Side-chain variation in a minibinder against an LpdD-like protein

The target was an LpdD-like chaperone-like domain-containing protein from Bacillales, and the sequence used may represent a single domain. Its site was mostly helical. One stretch presented F59, Y60 and V67 among the charged residues K57, E63, E64, R68, R70 and K71, while another contributed K90, I93, R94, T97 and D98.

Target sequence: MIHLEKESGRIRLVLDAYFMGEDIVLLISGGDQPHLGTITAGARLEPIQTVQLQNHKEFYITEEIAVRLRKEFAGNFAICCGTHLDHATKDEIRVLTDMAIQMGKELIEELKQVRL

The binder, 78 residues long, met this surface with its first two helices and the loop between them.

Starting binder sequence: SSMEKFDEVMELARELGDELESSDLYFLFMGEAIQMGAAYTDALDAGEAETTLEELKELVRAKFEEFKAADDALQAAQ

Folding the sequences together gives this model.
Amino acid sequence: MIHLEKESGRIRLVLDAYFMGEDIVLLISGGDQPHLGTITAGARLEPIQTVQLQNHKEFYITEEIAVRLRKEFAGNFAICCGTHLDHATKDEIRVLTDMAIQMGKELIEELKQVRL
Amino acid sequence: SSMEKFDEVMELARELGDELESSDLYFLFMGEAIQMGAAYTDALDAGEAETTLEELKELVRAKFEEFKAADDALQAAQ
């Protein structure tokens, strides 16, 4: 299991990665009232597939991470994201999404760490 | 690498998206940019790209204008 945390102002995000053999499941959660909103699944070099639960918009977070992960990770993956900030400002939404995407990039670098 | 080109597309998308006031429109625009960037990098990696990166960026700017018009209309209604 890999566990990442980031915090900026009132925004707290957690990324947990669980191995299922050679495959990986990512859980990205945070903000003040997190609940599952989007799931993106894929495999190396295959088209990704996204499920939006209700009218949630986190799909671009999971999809941006998936575009990177499918090219840099050999296993299958699922990325689940649930973030929410009550009365979020425009700037807070930008910070939250950038943090989530950066955490995805850091995970990918950790998955490569054996090569260092 | 194709991921460096994907990063350039996403950097442009973020710069453009910062002009949008509606968070819903921002998310939808960023989703469109991701799809456009991913398709380009897939085609590039397969040796099948039919556009240059700069042509793709112009398509992203054109897509942004659609979202900006919708955002302006939404703000005027509020």

Each trial made one or two swaps in the parent sequence, meaning the best design up to that point, and was compared with it. All structures and binding effects described here were computed, and experiments would be needed to confirm them.

Trial 1. The swap F27→L replaced a ring in the binder's second helix that lay against target K57, Y60 and I93. The variant scored below the starting sequence and was set aside. Leucine reached the same residues, so the contacts did not explain the loss, although a smaller side chain may have fitted this particular interface less closely.

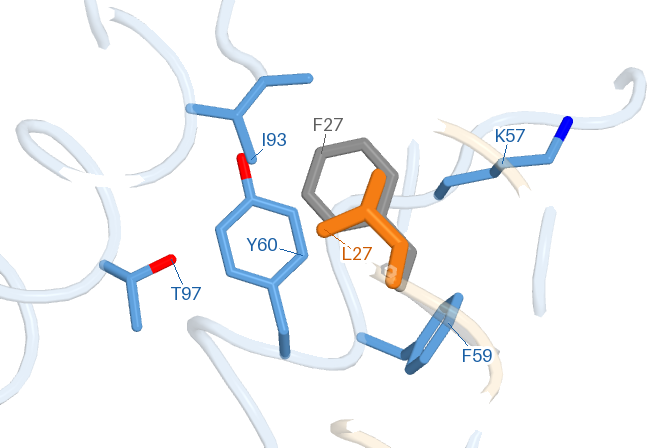
F27→L, with the old side chain in gray, the new one in orange, and target K57, F59, Y60, I93 and T97 in blue. Only one of the repeated predictions is pictured each time, with dashes for its possible hydrogen bonds; the text follows the consensus of the predictions, so the two can differ.

Trial 2. Q35→R and A38→G were made together in the second helix, where Q35 had no consistent partner and A38 rested on target V67. Predicted binding was improved, and both swaps entered the parent sequence. R35 formed a salt bridge with target E63, whereas G38 hardly reached V67, and binder R14 came near the like-charged target R68. The new ion pair was a plausible source of the gain, but neither swap was tested alone.

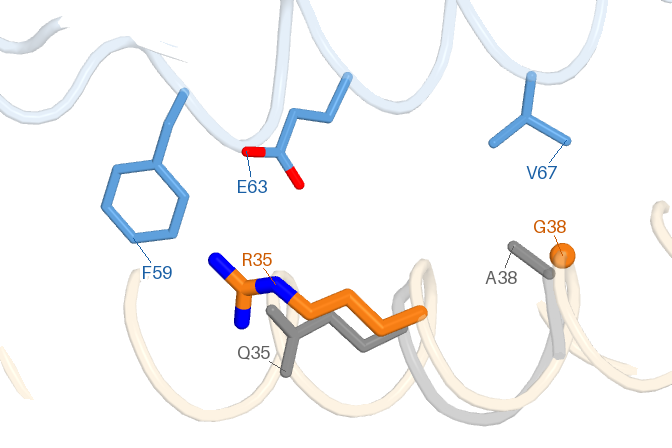
Q35→R and A38→G beside target F59, E63 and V67.

Trial 3. D45→T removed a carboxylate in the second helix that had paired with target K71. This design came out behind in the prediction, so D45 stayed. Threonine only grazed target L45 and K71, and a neutral hydroxyl was probably a poor substitute for a negative charge beside lysine.

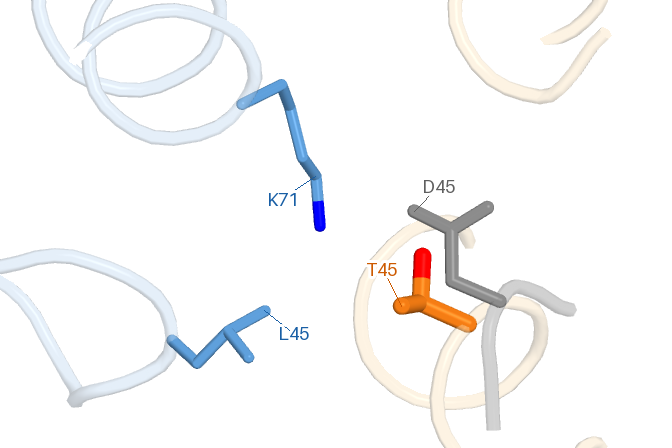
D45→T with target L45 and K71.

Trial 4. F27→Y added a hydroxyl to the binder ring that touched target K57, Y60 and I93. Predicted binding was essentially unchanged, and the swap was not adopted. Tyrosine kept those neighbors, while binder Y26 gained contact with target I93 and binder D24 lost its packing against K57. The hydroxyl appeared to be accommodated without adding anything useful.

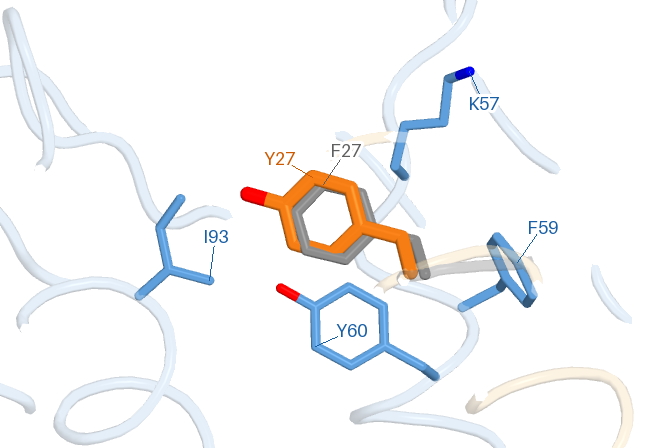
F27→Y among target K57, F59, Y60 and I93.

Trial 5. D18→Y altered a residue late in the first helix, whose side chain formed a salt bridge with target R94 and which also made a backbone hydrogen bond to target K90. The variant scored about level with the parent sequence, which was retained. The backbone bond survived and the ring lay against R94, while binder D24 lost a salt bridge to target K57. Aromatic packing on arginine may have offset the lost charge pairing.

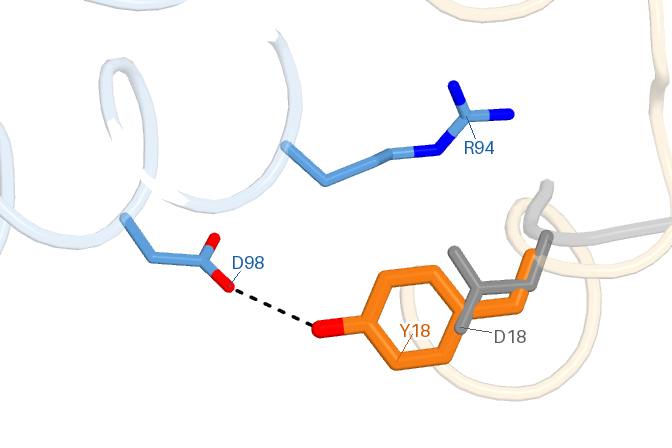
D18→Y near target R94 and D98.

Trial 6. I34→V shortened a side chain in the middle of the second helix that sat against target Y60, E63 and E64. It came out ahead in the prediction and was carried forward. Valine preserved those contacts, and packing appeared between binder Y26 and target Y60, binder F27 and target T97, and binder L28 and target K57. Removing one carbon may have let the helix settle more closely on the site.

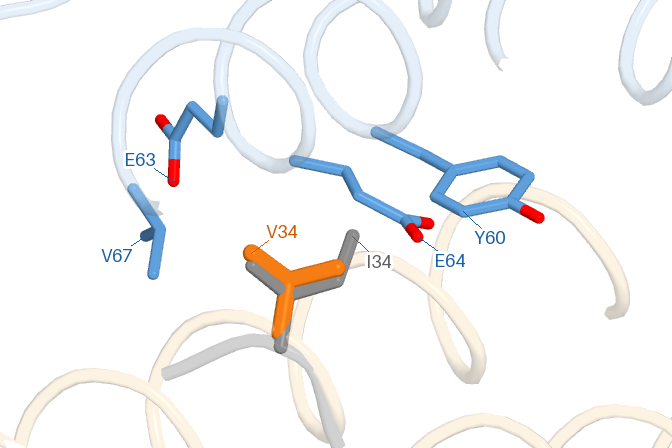
I34→V facing target Y60, E63, E64 and V67.

Trial 7. F6→W and M10→Y enlarged two residues of the first helix. F6 had touched target E64, V67 and R68, and M10 had touched E64. The pair scored far below the parent sequence and was discarded. W6 kept its neighbors and hydrogen-bonded to E64, while Y10 contacted target Y60, E64 and I101 and hydrogen-bonded to Y60. These added contacts did not account for the loss. Crowding was a possible cause, though it could not be assigned to either swap.

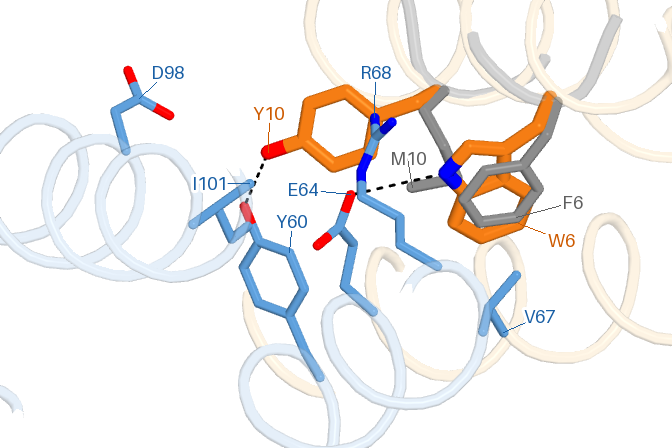
F6→W and M10→Y with target Y60, E64, V67, R68, D98 and I101.

Trial 8. Near the binder's amino terminus, M3→S trimmed a side chain that lay along target R68 and K71. The prediction hardly moved, and methionine was kept. Serine made only glancing contact with target K71 and E72, while binder T41 gained a hydrogen bond to K71. Either the methionine contributed little or the new bond compensated for it.

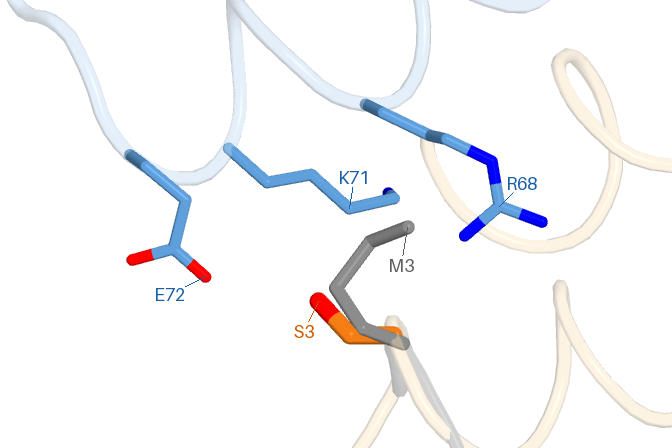
M3→S beside target R68, K71 and E72.

Trial 9. F27→L was made again, now in a binder carrying V34, R35 and G38, where F27 touched target K57, Y60, I93 and T97. The variant scored above the parent sequence and replaced it. Leucine contacted only K57 and I93, and binder Y26 lost its contact with Y60, so extra packing was not the explanation. The reversal from trial 1 suggested that the intervening swaps had changed how the helix sat, and with it the preferred side chain.

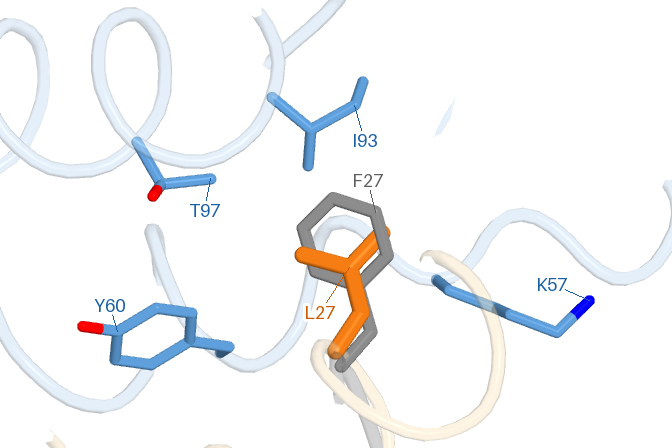
F27→L among target K57, Y60, I93 and T97.

Trial 10. L27→V further shortened this binder residue, which now lay against target K57 and I93. Predicted binding was reduced, and leucine remained. Valine touched target K57 and Y60 but no longer I93, and the salt bridge from binder D24 to K57 disappeared. A side chain that branches so near the backbone probably lacked the necessary reach.

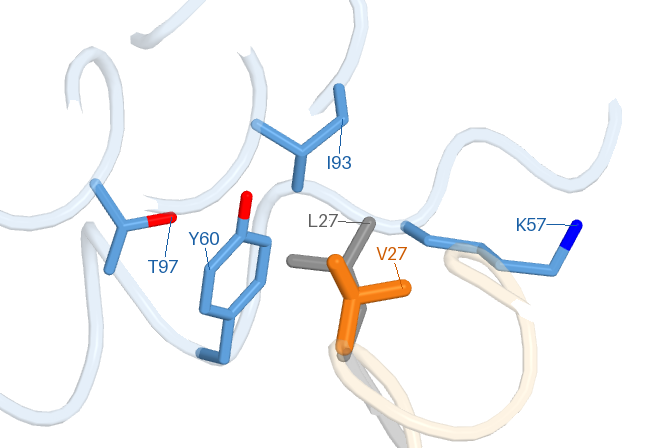
L27→V with target K57, Y60, I93 and T97.

Trial 11. Early in the second helix, Y26→F took the hydroxyl from a ring that rested on target R94. The two designs scored about the same, leaving the parent sequence in place. Phenylalanine contacted target Y60 as well as R94, binder R14 also met R94, and binder D18 lost its backbone bond to target K90. The hydroxyl thus seemed dispensable.

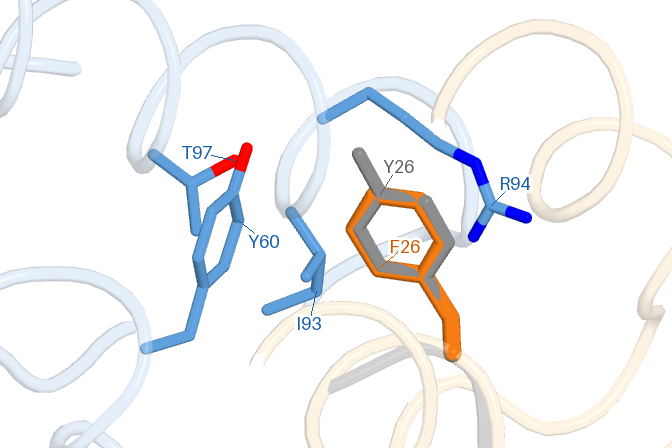
Y26→F near target Y60, I93, R94 and T97.

Trial 12. Y26→K exchanged the same binder ring, the neighbor of target R94, for a flexible, positively charged chain. The variant came out behind in the prediction and was dropped. Lysine scarcely met R94. Binder G17 and D18 lost their backbone bonds to the target and D18 its salt bridge, although binder L20 gained a backbone bond to target K90. Replacing a ring with a like charge beside arginine probably unsettled this end of the interface.

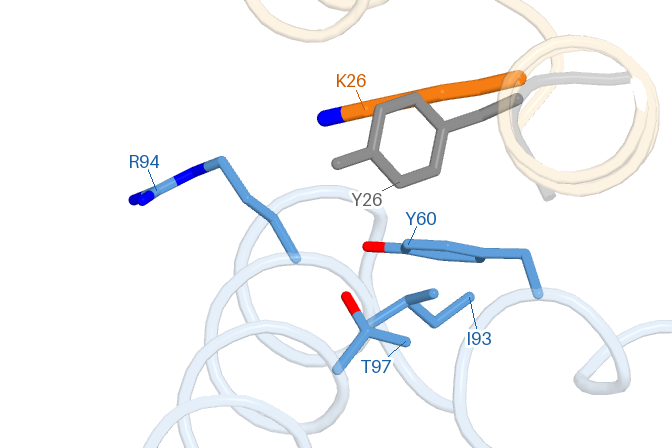
Y26→K with target Y60, I93, R94 and T97.

Trial 13. L27→F was combined with T41→E in the second helix. L27 had contacted target K57 and I93, whereas T41 only brushed target V67 and K71. Together the swaps reduced predicted binding, and neither was kept. F27 added contacts with target Y60 and T97, and E41 paired with K71, but binder D24 lost its salt bridge to K57. The result agreed with the preference for leucine in trial 9, while the separate effect of E41 remained unknown.

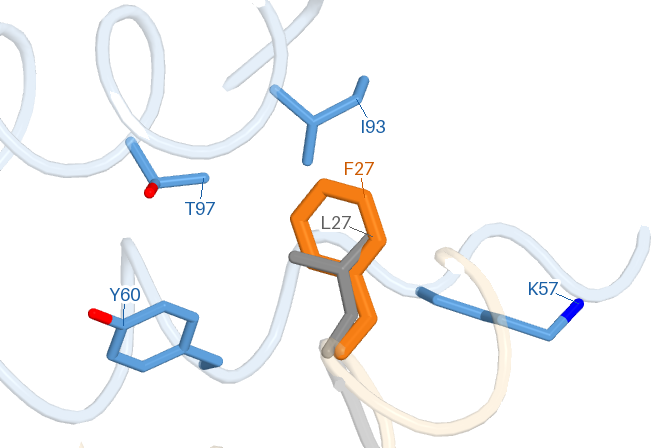
L27→F beside target K57, Y60, I93 and T97.

Trial 14. R14→N and D42→L each removed a binder charge. R14, in the first helix, had paired with target D98, and D42, in the second, with target R70 and K71. Predicted binding was about unchanged, and the parent sequence stood. N14 made marginal contact with target Y60, L42 lay against target L45, E46, P47 and R70, and binder G38 gained a backbone bond to R70. These new interactions may have balanced the lost salt bridges.

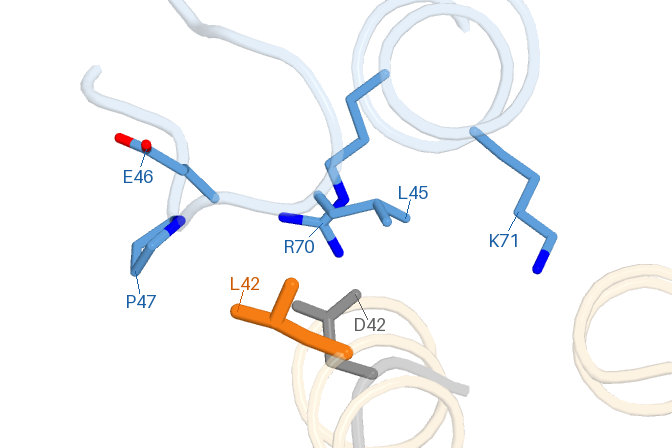
D42→L with target L45, E46, P47, R70 and K71.

Trial 15. R14→H, made alone, replaced the binder arginine that paired with target D98. It came out roughly even in the prediction and was not carried forward. Histidine hydrogen-bonded to target Y60 instead, which suggested that the salt bridge was replaceable by another polar contact.

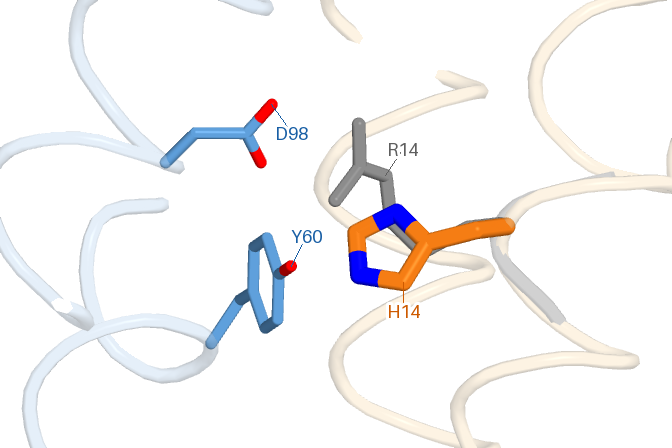
R14→H near target Y60 and D98.

Trial 16. D7→W put a large ring in place of the first-helix aspartate that formed a salt bridge with target R68. Predicted binding was greatly reduced, so D7 was retained. Tryptophan made almost no contact with R68. The likely cause was the loss of an ion pair with no packing in return, although the added bulk may also have mattered.

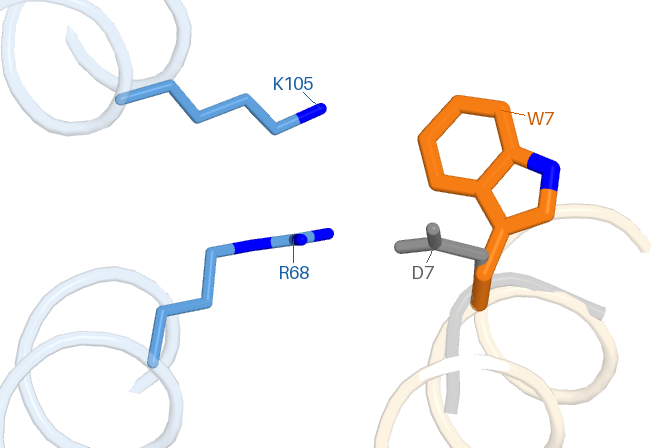
D7→W with target R68 and K105.

Trial 17. Y26→W enlarged the binder ring lying on target R94. The variant scored close to the parent sequence and did not displace it. Tryptophan spread across target Y60, I93, R94 and T97, but binder M10 lost contact with target E64 and binder D18 lost its backbone bond to target K90. Local gains may have been canceled by these losses.

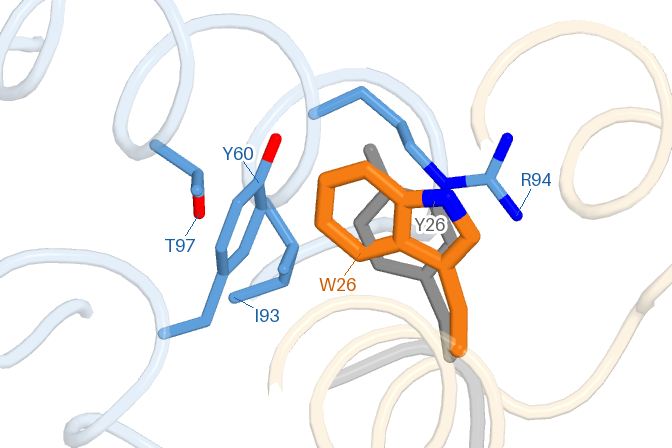
Y26→W among target Y60, I93, R94 and T97.

Trial 18. Y26→F was paired with A70→E. Binder Y26 had rested on target R94, while A70, in the binder's third helix, had no lasting contact with the target. The prediction showed no clear difference, and neither swap was adopted. As in trial 11, F26 touched target Y60 and R94. E70 found no partner, as would be expected of a position outside the interface.

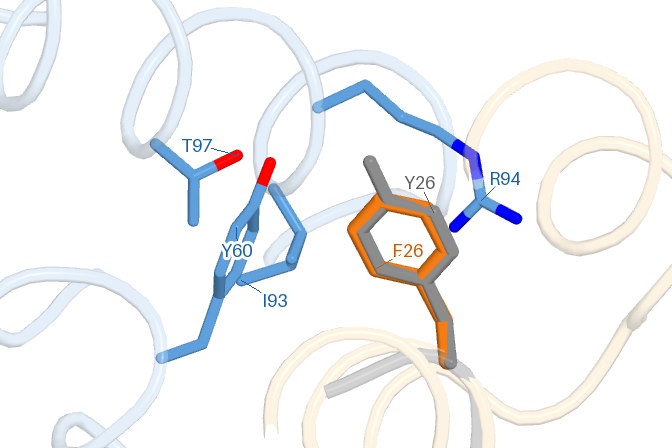
Y26→F beside target Y60, I93, R94 and T97.

Trial 19. M30→K introduced a charge in the second helix where methionine had lain against target Y60. This variant scored below the parent sequence and was set aside. Lysine still touched Y60 and hydrogen-bonded to it, and binder L27 also reached that ring, but binder V34 lost contact with it and binder S23 with target I93. The hydrogen bond probably did not repay the cost of partly burying a charge.

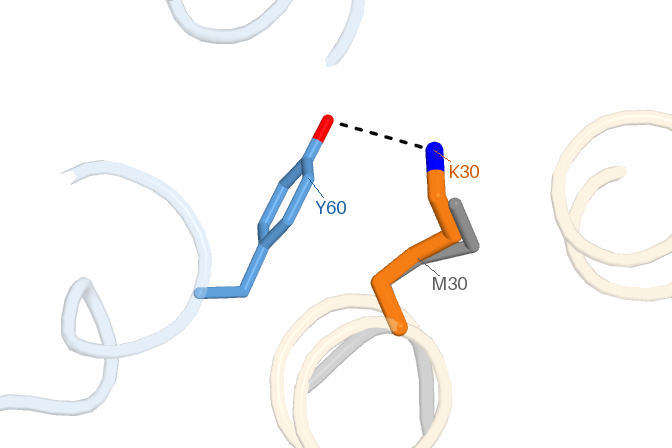
M30→K next to target Y60.

The best design was that of trial 9, which carried F27→L, I34→V, Q35→R and A38→G. It scored far above the starting sequence, and its interface was predicted with confidence.

Final binder sequence: SSMEKFDEVMELARELGDELESSDLYLLFMGEAVRMGGAYTDALDAGEAETTLEELKELVRAKFEEFKAADDALQAAQ

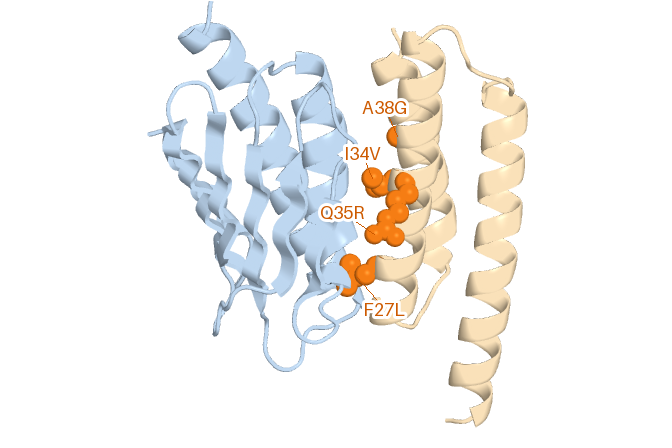
The final complex, with the target in pale blue, the binder in pale orange and the side chains that differ from the start as orange spheres.

Overall, the predictions favored a binder with moderately sized nonpolar side chains over target Y60 and I93 and complementary charges around them. In the second helix this meant valine rather than isoleucine at 34, methionine rather than lysine at 30, and an aromatic ring at 26 against target R94, where tyrosine, phenylalanine and tryptophan served about equally. Leucine was preferred at 27, but only once V34, R35 and G38 were present. Among the charges, the best support was for binder D7 opposite target R68 and binder D45 opposite target K71. Binder R35, opposite target E63, was favored in combination with G38. Binder positions 3, 14, 18, 42 and 70 tolerated the swaps tried.

The predictions disfavored enlarging binder F6 and M10 together, giving up the acid at 7 for tryptophan or at 45 for threonine, placing lysine at 26 or 30, and shortening 27 to valine. Additional contacts alone were a poor guide to predicted binding, and the best size for a side chain could depend on the rest of its helix.